# Fitting a minibinder to a HIT domain-containing protein

The surface this binder covers lies on a HIT domain-containing protein from Pseudomonadota. It spans two helical stretches and an adjoining loop, with hydrophobic side chains flanked by charged ones. The 70-residue minibinder faces it with two helices of its own. All structures and binding verdicts here come from computation, and none has been measured.

Target sequence: MASINGFNLHERLAADTLSLGRSRLCELRLMNDSTWPWVILVPMRAGIGEIYQLDEADQQRLLWESSELSRGMMVLFAGDKMNVAALGNMVPQLHLHHIVRFEGDPAWPAPVWGKQAPVAYDDAGLARVREQLAPVVAKLQS

Starting binder sequence: NKSGERVKVLLKLKTKEGEEVIVDADFNQFGAEDVYMEFRSILKKYPNLSDKDKIELQRFALFADELMRQ

The two are predicted to dock like this:
Amino acid sequence: MASINGFNLHERLAADTLSLGRSRLCELRLMNDSTWPWVILVPMRAGIGEIYQLDEADQQRLLWESSELSRGMMVLFAGDKMNVAALGNMVPQLHLHHIVRFEGDPAWPAPVWGKQAPVAYDDAGLARVREQLAPVVAKLQS
Amino acid sequence: NKSGERVKVLLKLKTKEGEEVIVDADFNQFGAEDVYMEFRSILKKYPNLSDKDKIELQRFALFADELMRQ
């Protein structure tokens, strides 16, 4: 139906995630798995499945937003590593994962996919993580 | 020079269960990196802090990190 310049969030991304709002370029989505601090950037550009399909200004903006998000998340959650990935085999719409990893987390040192069932946020946990991320989200709107 | 003054302070924090935790914080108040590293260390060492205290420490860590970039 209605969209912003033909952009619509893929239905599977919408179903598996919770909104954190928008940056200048992206929809920000919280993965609904409280096991890890996990935020996804989805550039609000129609028909984009790969980073190289964005124009140069948008590629630079995406990198800046990804880097600032990564930095803020690592600071907030005192992580050991940031995992950044674009894995489009199931959801071809370009979406860039940012996952704070901790030594000893349930999947360490492997990628988080396929290790356990997601642990959904409850209402209190969701309110908390939204409050924690708010200053970082605000910075991405500049 | 005089810019390197250290601060030693006892932080009275609470766990998620409401029990008091006293944390001895020690940092150079004029060194943004030192402030950042101290608050990061506290967040890592005390993962079971109340939401209020955790968020407050996280906000200070973000502020210190931003100062490091200047």

Each trial mutates the parent sequence, meaning the best design so far. Mutations are always in the binder, and they carry forward only when the variant beats its parent.

## Trial 1

The binder's loop residue K16 lies near the target's like-charged R128, while I55, in the second helix, rests against E131 and Q132. Could K16->R/I55->V cost the binder some of its grip?

Prediction: Yes, the grip loosens sharply, and no reliable bound pose emerges. Arginine keeps the potential repulsion and valine shortens a packing side chain, but their effects cannot be separated.

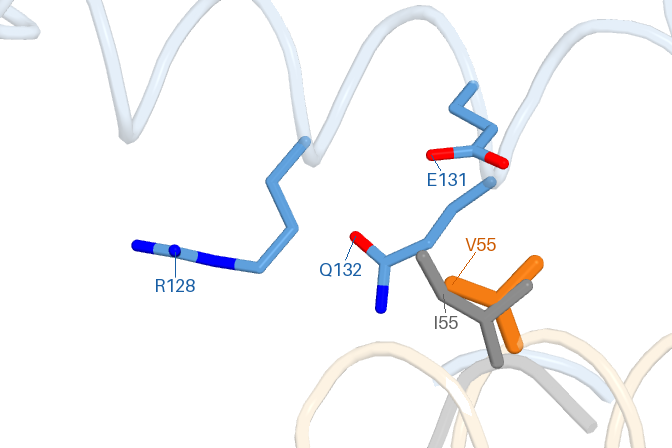
I55->V beside target R128, E131 and Q132, with the old side chain gray, the new one orange and target residues blue. Throughout, dashed lines are the polar contacts of just the one model drawn; the text follows the consensus of the predictions, so the two can differ.

## Trial 2

Binder I55 sits against target E131 and Q132. Further along the helix, R69 forms a salt bridge with target E68 and leans on R71, despite the positive charges of R71 and K139. Would I55->K/R69->A help or hurt the interaction?

Prediction: Hurt. K55 only grazes E131, A69 has no lasting contact, and the binder shifts. Its E33 and Y36 find target R71, but contacts with A78 and R128 are lost, apparently a poor exchange.

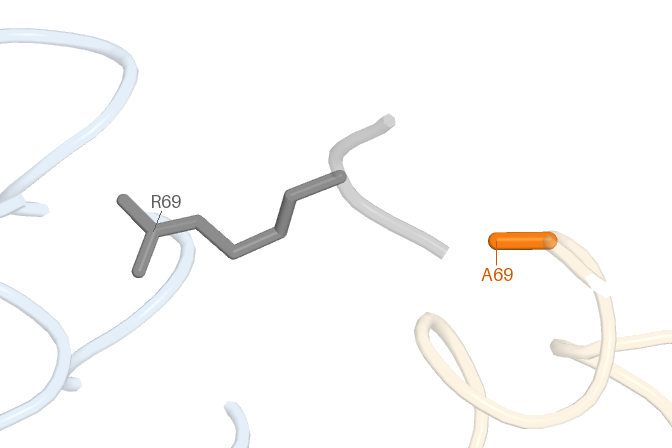
R69->A, with the old binder overlaid on the new pose and no target residue near enough to draw.

## Trial 3

In the second helix, R59 hydrogen-bonds to the backbone of target E131 and lies against P135, while R69 pairs with target E68. Could you help me understand the effect of R59->F/R69->Q on recognition?

Prediction: Recognition suffers badly, leaving no trustworthy pose. Phenylalanine's ring cannot donate that hydrogen bond and glutamine cannot form a salt bridge, so either loss may contribute.

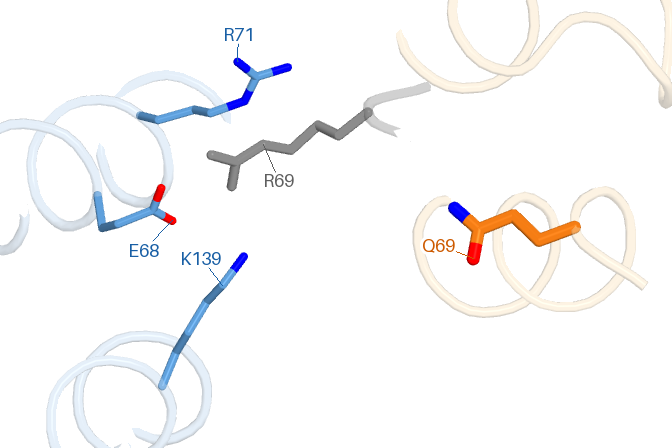
R69->Q near target E68, R71 and K139, with the variant overlaid on the earlier pose.

## Trial 4

Binder K54, also in the second helix, just brushes target Q132. How does K54->Q change binding?

Prediction: It boosts binding. Q54 lightly touches both R128 and Q132. Removing a positive charge near R128 while keeping a polar side chain is a plausible reason. The parent sequence now carries Q54.

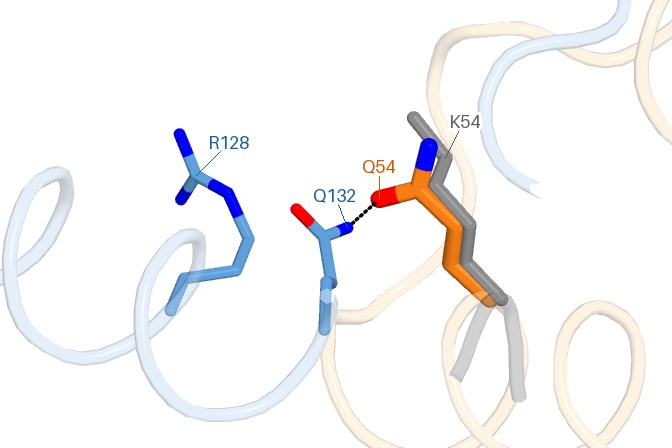
K54->Q beside target R128 and Q132.

## Trial 5

Neither A25, in the binder's second strand, nor G31, in its first helix, makes regular contact with the target. Could A25->R/G31->E weaken the grip?

Prediction: No, the grip tightens. Neither new residue engages the target, although Q54 gains a hydrogen bond to R128. Glutamate suits a helix better than glycine and might steady the fold, but the contacts do not establish a cause. Both mutations join the parent sequence.

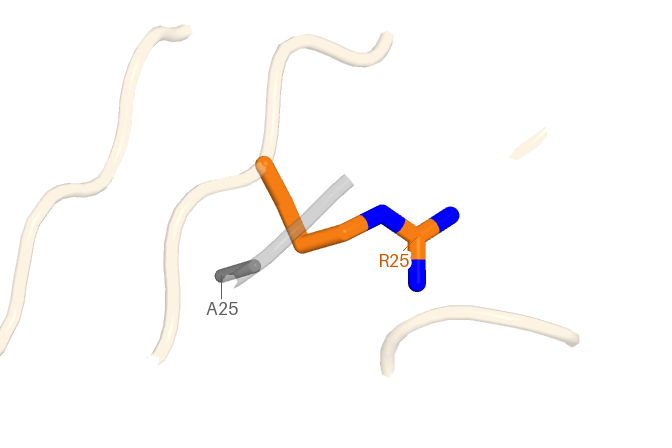
A25->R, with the old binder overlaid on the new pose and no target residue within drawing range.

## Trial 6

Binder I55 nestles against target E131 and Q132, and R69 bridges to E68 while touching R71. Would I55->V/R69->K help or hurt?

Prediction: Hurt, and by a lot. K69 keeps arginine's contacts, but V55 no longer packs against Q132. Binder Q54 also loses its bond to R128, and L62 loses V136. The shorter valine may seat the helix less well, though lysine cannot be cleared.

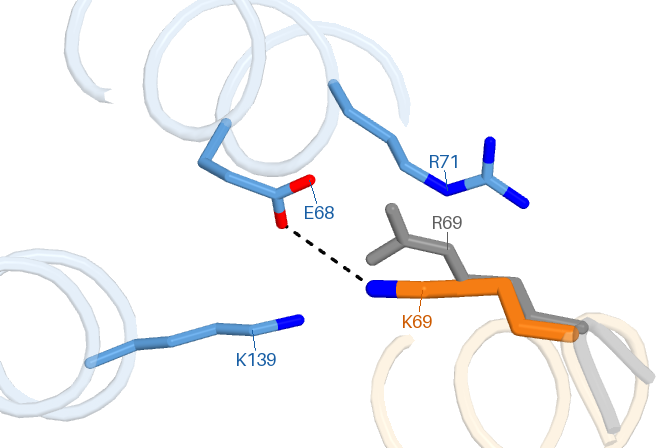
R69->K among target E68, R71 and K139.

## Trial 7

Late in the second helix, D65 touches target V75 and forms a salt bridge with R71, while R69 forms one with E68. What does D65->Q/R69->H do to recognition of the target?

Prediction: Recognition suffers greatly, and the pose becomes uncertain. Glutamine is neutral and histidine mostly so, which probably removes both neighbouring charge pairs at once.

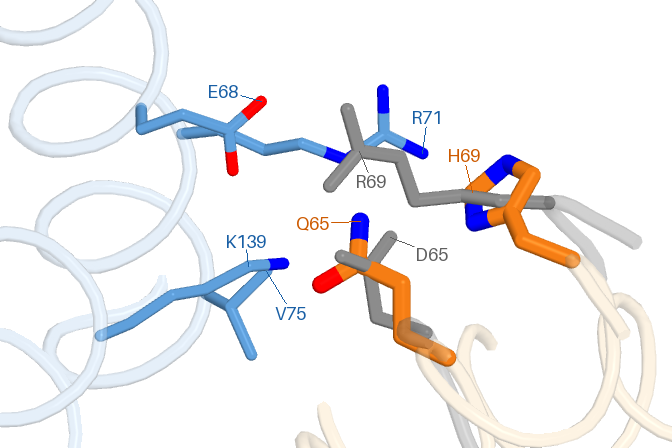
D65->Q/R69->H near target E68, R71, V75 and K139, with the variant overlaid on the earlier pose.

## Trial 8

From the first helix, K44 lies against target A78, hydrogen-bonds to its backbone and pairs with D80. Binder I55 meets E131 and Q132. Briefly, how does K44->N/I55->L change binding?

Prediction: It erodes binding severely. L55 keeps isoleucine's partners, whereas the short, neutral N44 only skims A78. The lost lysine interactions are the likelier cause, although neither mutation is tested alone.

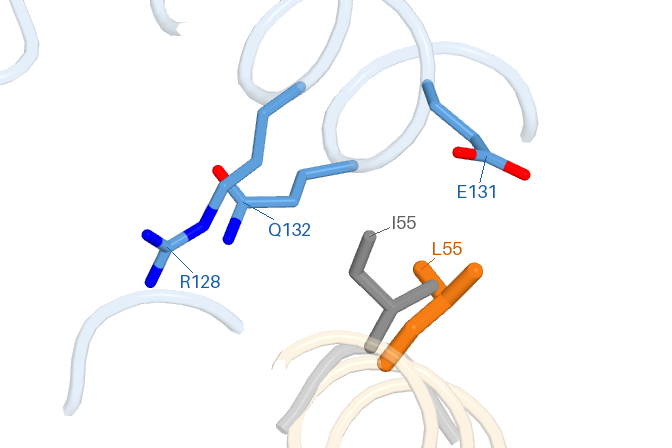
I55->L beside target R128, E131 and Q132.

## Trial 9

Binder Q58, midway along the second helix, packs against target L76 and Q132, hydrogen-bonding to the backbone of L76 and to Q132. R69 pairs with target E68. Could Q58->E/R69->E cost the binder some grip?

Prediction: Yes, much of it, and no convincing pose remains. Glutamate at 58 lacks the amide's hydrogen-bond donor, and at 69 it would face the negative E68. Either could be damaging.

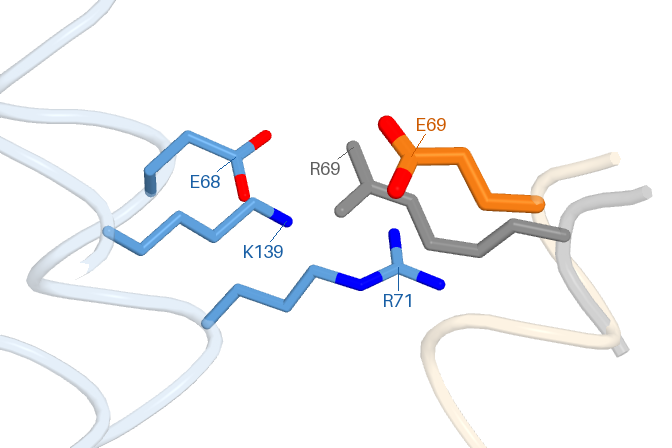
R69->E with target E68, R71 and K139.

## Trial 10

In the parent sequence, Q54 hydrogen-bonds to target R128 and Q132, and R69 makes its salt bridge with E68. Would Q54->F/R69->I help or hurt the interaction?

Prediction: Hurt, heavily, with no dependable placement of the binder. Both replacements are hydrophobic, so they presumably leave these polar target residues without suitable partners.

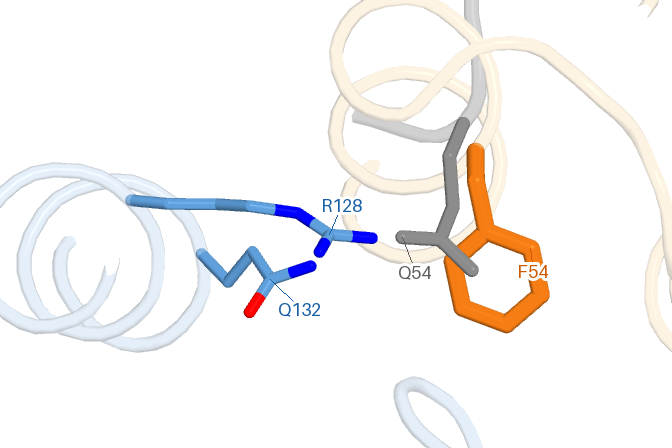
Q54->F near target R128 and Q132, with the variant overlaid on the earlier pose.

## Trial 11

Binder I55 rests on target E131 and Q132, while A61, further along the helix, makes glancing contact with V75. How should I understand the effect of I55->E/A61->Q on recognition?

Prediction: Recognition falls steeply, and the binder finds no clear pose. E55 would put a negative charge against E131, and the larger Q61 might crowd V75, but neither explanation is isolated.

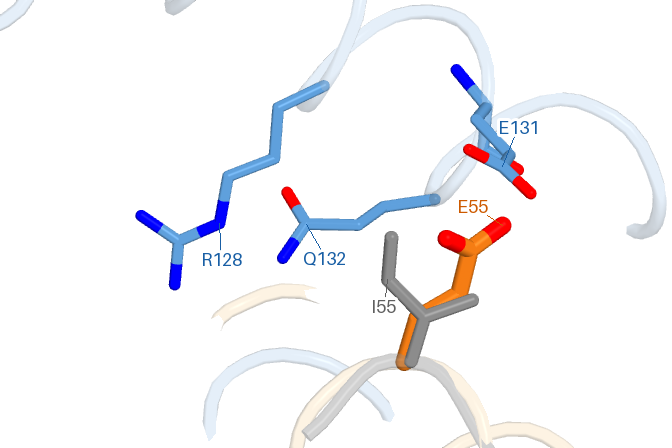
I55->E near target R128, E131 and Q132, with the variant overlaid on the earlier pose.

## Trial 12

Early in the second helix, D51 lies against target R128 and forms a salt bridge with it. Binder Q58 hydrogen-bonds to Q132 and the L76 backbone. In short, what does D51->V/Q58->D do to binding?

Prediction: It erodes binding drastically, with no credible pose left. Valine cannot pair with arginine, and aspartate probably lacks both the reach and the donor group that Q58 supplies.

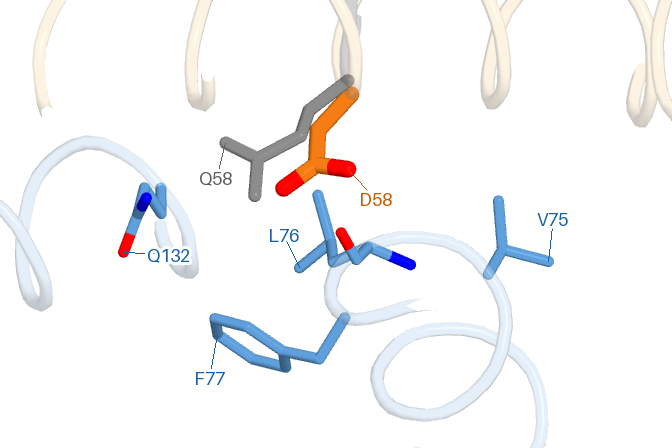
Q58->D near target V75, L76, F77 and Q132, with the variant overlaid on the earlier pose.

## Trial 13

One helical turn apart, binder I55 touches target E131 and Q132, and R59 touches P135 and bonds to the E131 backbone. Could I55->E/R59->Q loosen the binder's hold?

Prediction: Yes, the hold loosens markedly. Neither new residue stays in touch with the target, and L62 loses V136. Repulsion between E55 and E131, along with the shorter reach of Q59, may ease this stretch away.

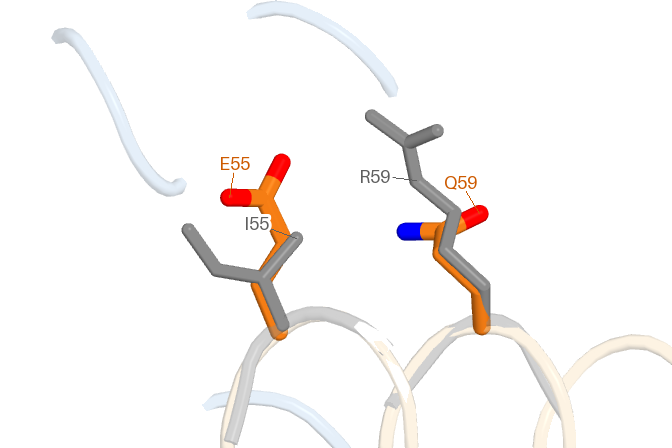
I55->E/R59->Q, with the old binder overlaid on the new pose and no target residue close enough to show.

## Trial 14

R40, in the first helix, lies against target A78 and hydrogen-bonds to the G79 backbone. L62, in the second, sits among target V75, L76, P135 and V136. Would R40->V/L62->A help or hurt?

Prediction: Hurt, substantially, and the pose cannot be trusted. Alanine likely leaves the hydrophobic hollow underfilled, while valine gives up the hydrogen bond to the loop.

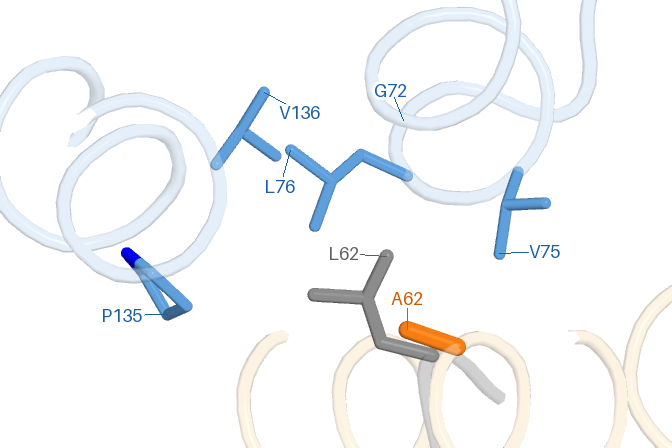
L62->A among target G72, V75, L76, P135 and V136.

## Trial 15

Binder Q54 hydrogen-bonds to target R128 and Q132, while R59 reaches P135 and the backbone of E131. I wonder, how does Q54->E/R59->V affect recognition?

Prediction: Recognition becomes far poorer, with no well-defined pose. E54 could in principle pair with R128, so suspicion leans toward the short, nonpolar V59, though this trial cannot settle it.

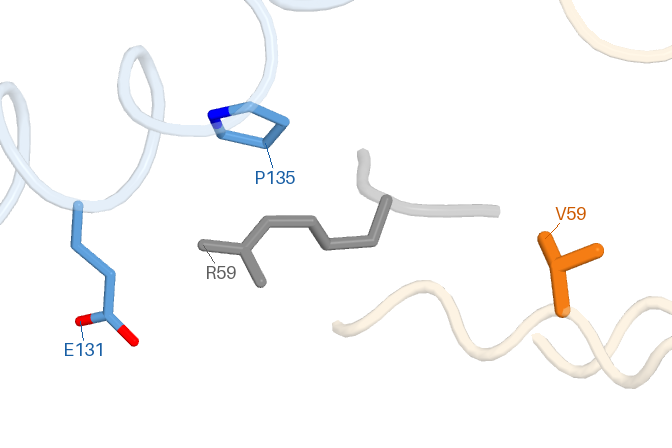
R59->V near target E131 and P135, with the variant overlaid on the earlier pose.

## Trial 16

Binder D65 pairs with target R71 and touches V75, while R69 pairs with E68 and rests on R71. Put simply, how does D65->E/R69->F change binding?

Prediction: It erodes binding considerably. E65 preserves aspartate's contacts and F69 still lies against R71, but the E68 salt bridge disappears, as does the bond from Q54 to R128. Those polar losses may explain the drop.

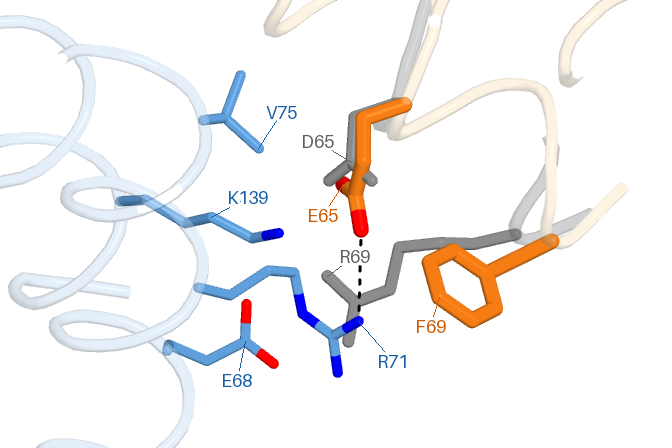
D65->E/R69->F with target E68, R71, V75 and K139.

## Trial 17

In the first helix, Y36 rests against target V75, whereas F39 has no consistent target contact. Could Y36->F/F39->V cost the binder some of its grip?

Prediction: No, the grip grows firmer. F36 still meets V75, and V39 makes no lasting contact. A ring without a hydroxyl may suit valine better, or the binder may repack, but the unchanged contacts leave this open. Both mutations enter the parent sequence.

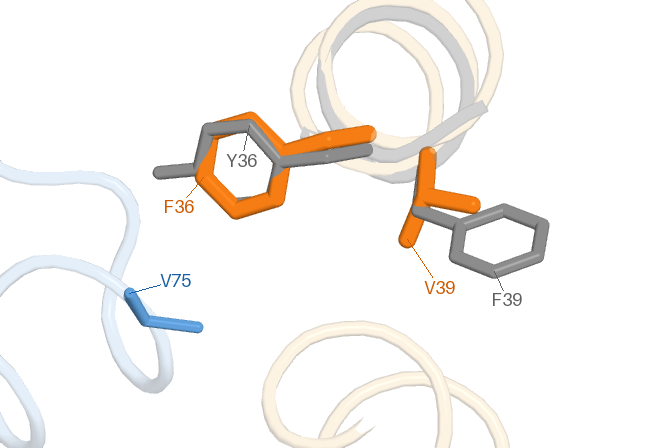
Y36->F/F39->V with target V75.

## Trial 18

Binder D51 forms a salt bridge with target R128, and L62 occupies the hollow lined by V75, L76, P135 and V136. Would D51->F/L62->F help or hurt the interaction?

Prediction: Hurt. F51 spreads across R128, E131 and Q132 but cannot form the salt bridge, and F62 trades V75 for G72. Binder L43 reaches A78, while E66 presses against K139 and nears the like-charged E68. The extra packing seemingly fails to offset the poorer charge matching.

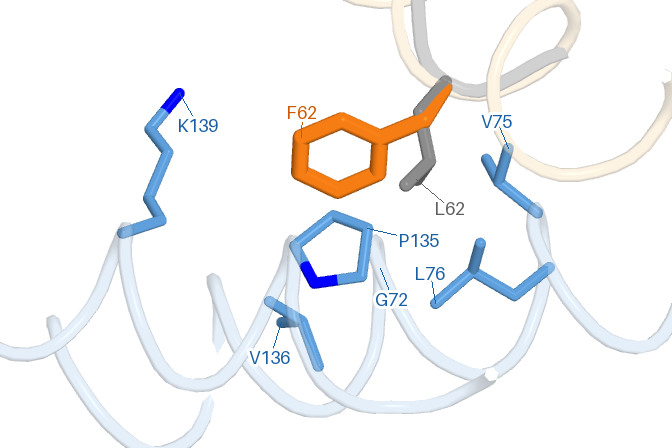
L62->F among target G72, V75, L76, P135, V136 and K139.

## What does this target want from a binder?

The best design comes from trial 17 and carries A25->R/G31->E/Y36->F/F39->V/K54->Q. It is predicted to bind far better than the starting design, with a confidently modelled interface.

Final binder sequence: NKSGERVKVLLKLKTKEGEEVIVDRDFNQFEAEDVFMEVRSILKKYPNLSDKDQIELQRFALFADELMRQ

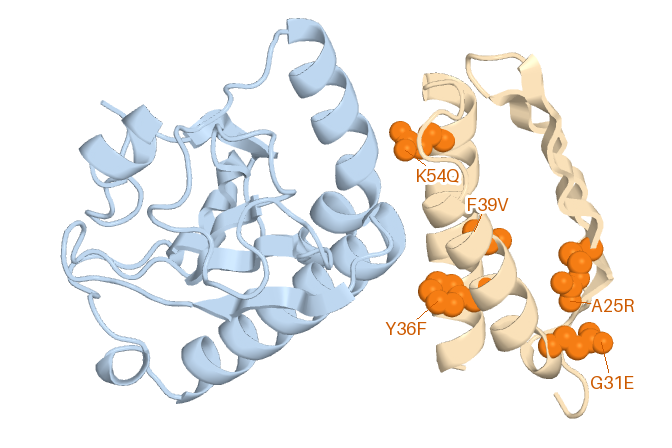
The final complex, with the target pale blue, the binder pale orange and side chains that differ from the start as orange spheres.

The predictions favor a hydrophobic centre on the binder: leucine at 62 among target V75, L76, P135 and V136, an aromatic ring at 36 against V75, and isoleucine at 55 against E131 and Q132. Around it they favor long side chains that donate hydrogen bonds to the target's backbone, with R40 reaching G79, Q58 reaching L76 and R59 reaching E131. Neutral, polar glutamine suits position 54, beside target R128 and Q132.

At the rim, the modelled interface uses complementary charges. Binder K44 pairs with target D80, D51 with R128, D65 with R71, E66 with K139, and R69 with E68.

The predictions discourage shrinking or charging position 55, making 62 much smaller or bulkier, putting an acid at 58, and stripping away the rim's salt bridges. These warnings come from paired mutations, so individual blame remains uncertain. Only K54->Q is tested alone, and it shares a feature with the other predicted gains: it refines the surroundings while preserving the main contacts.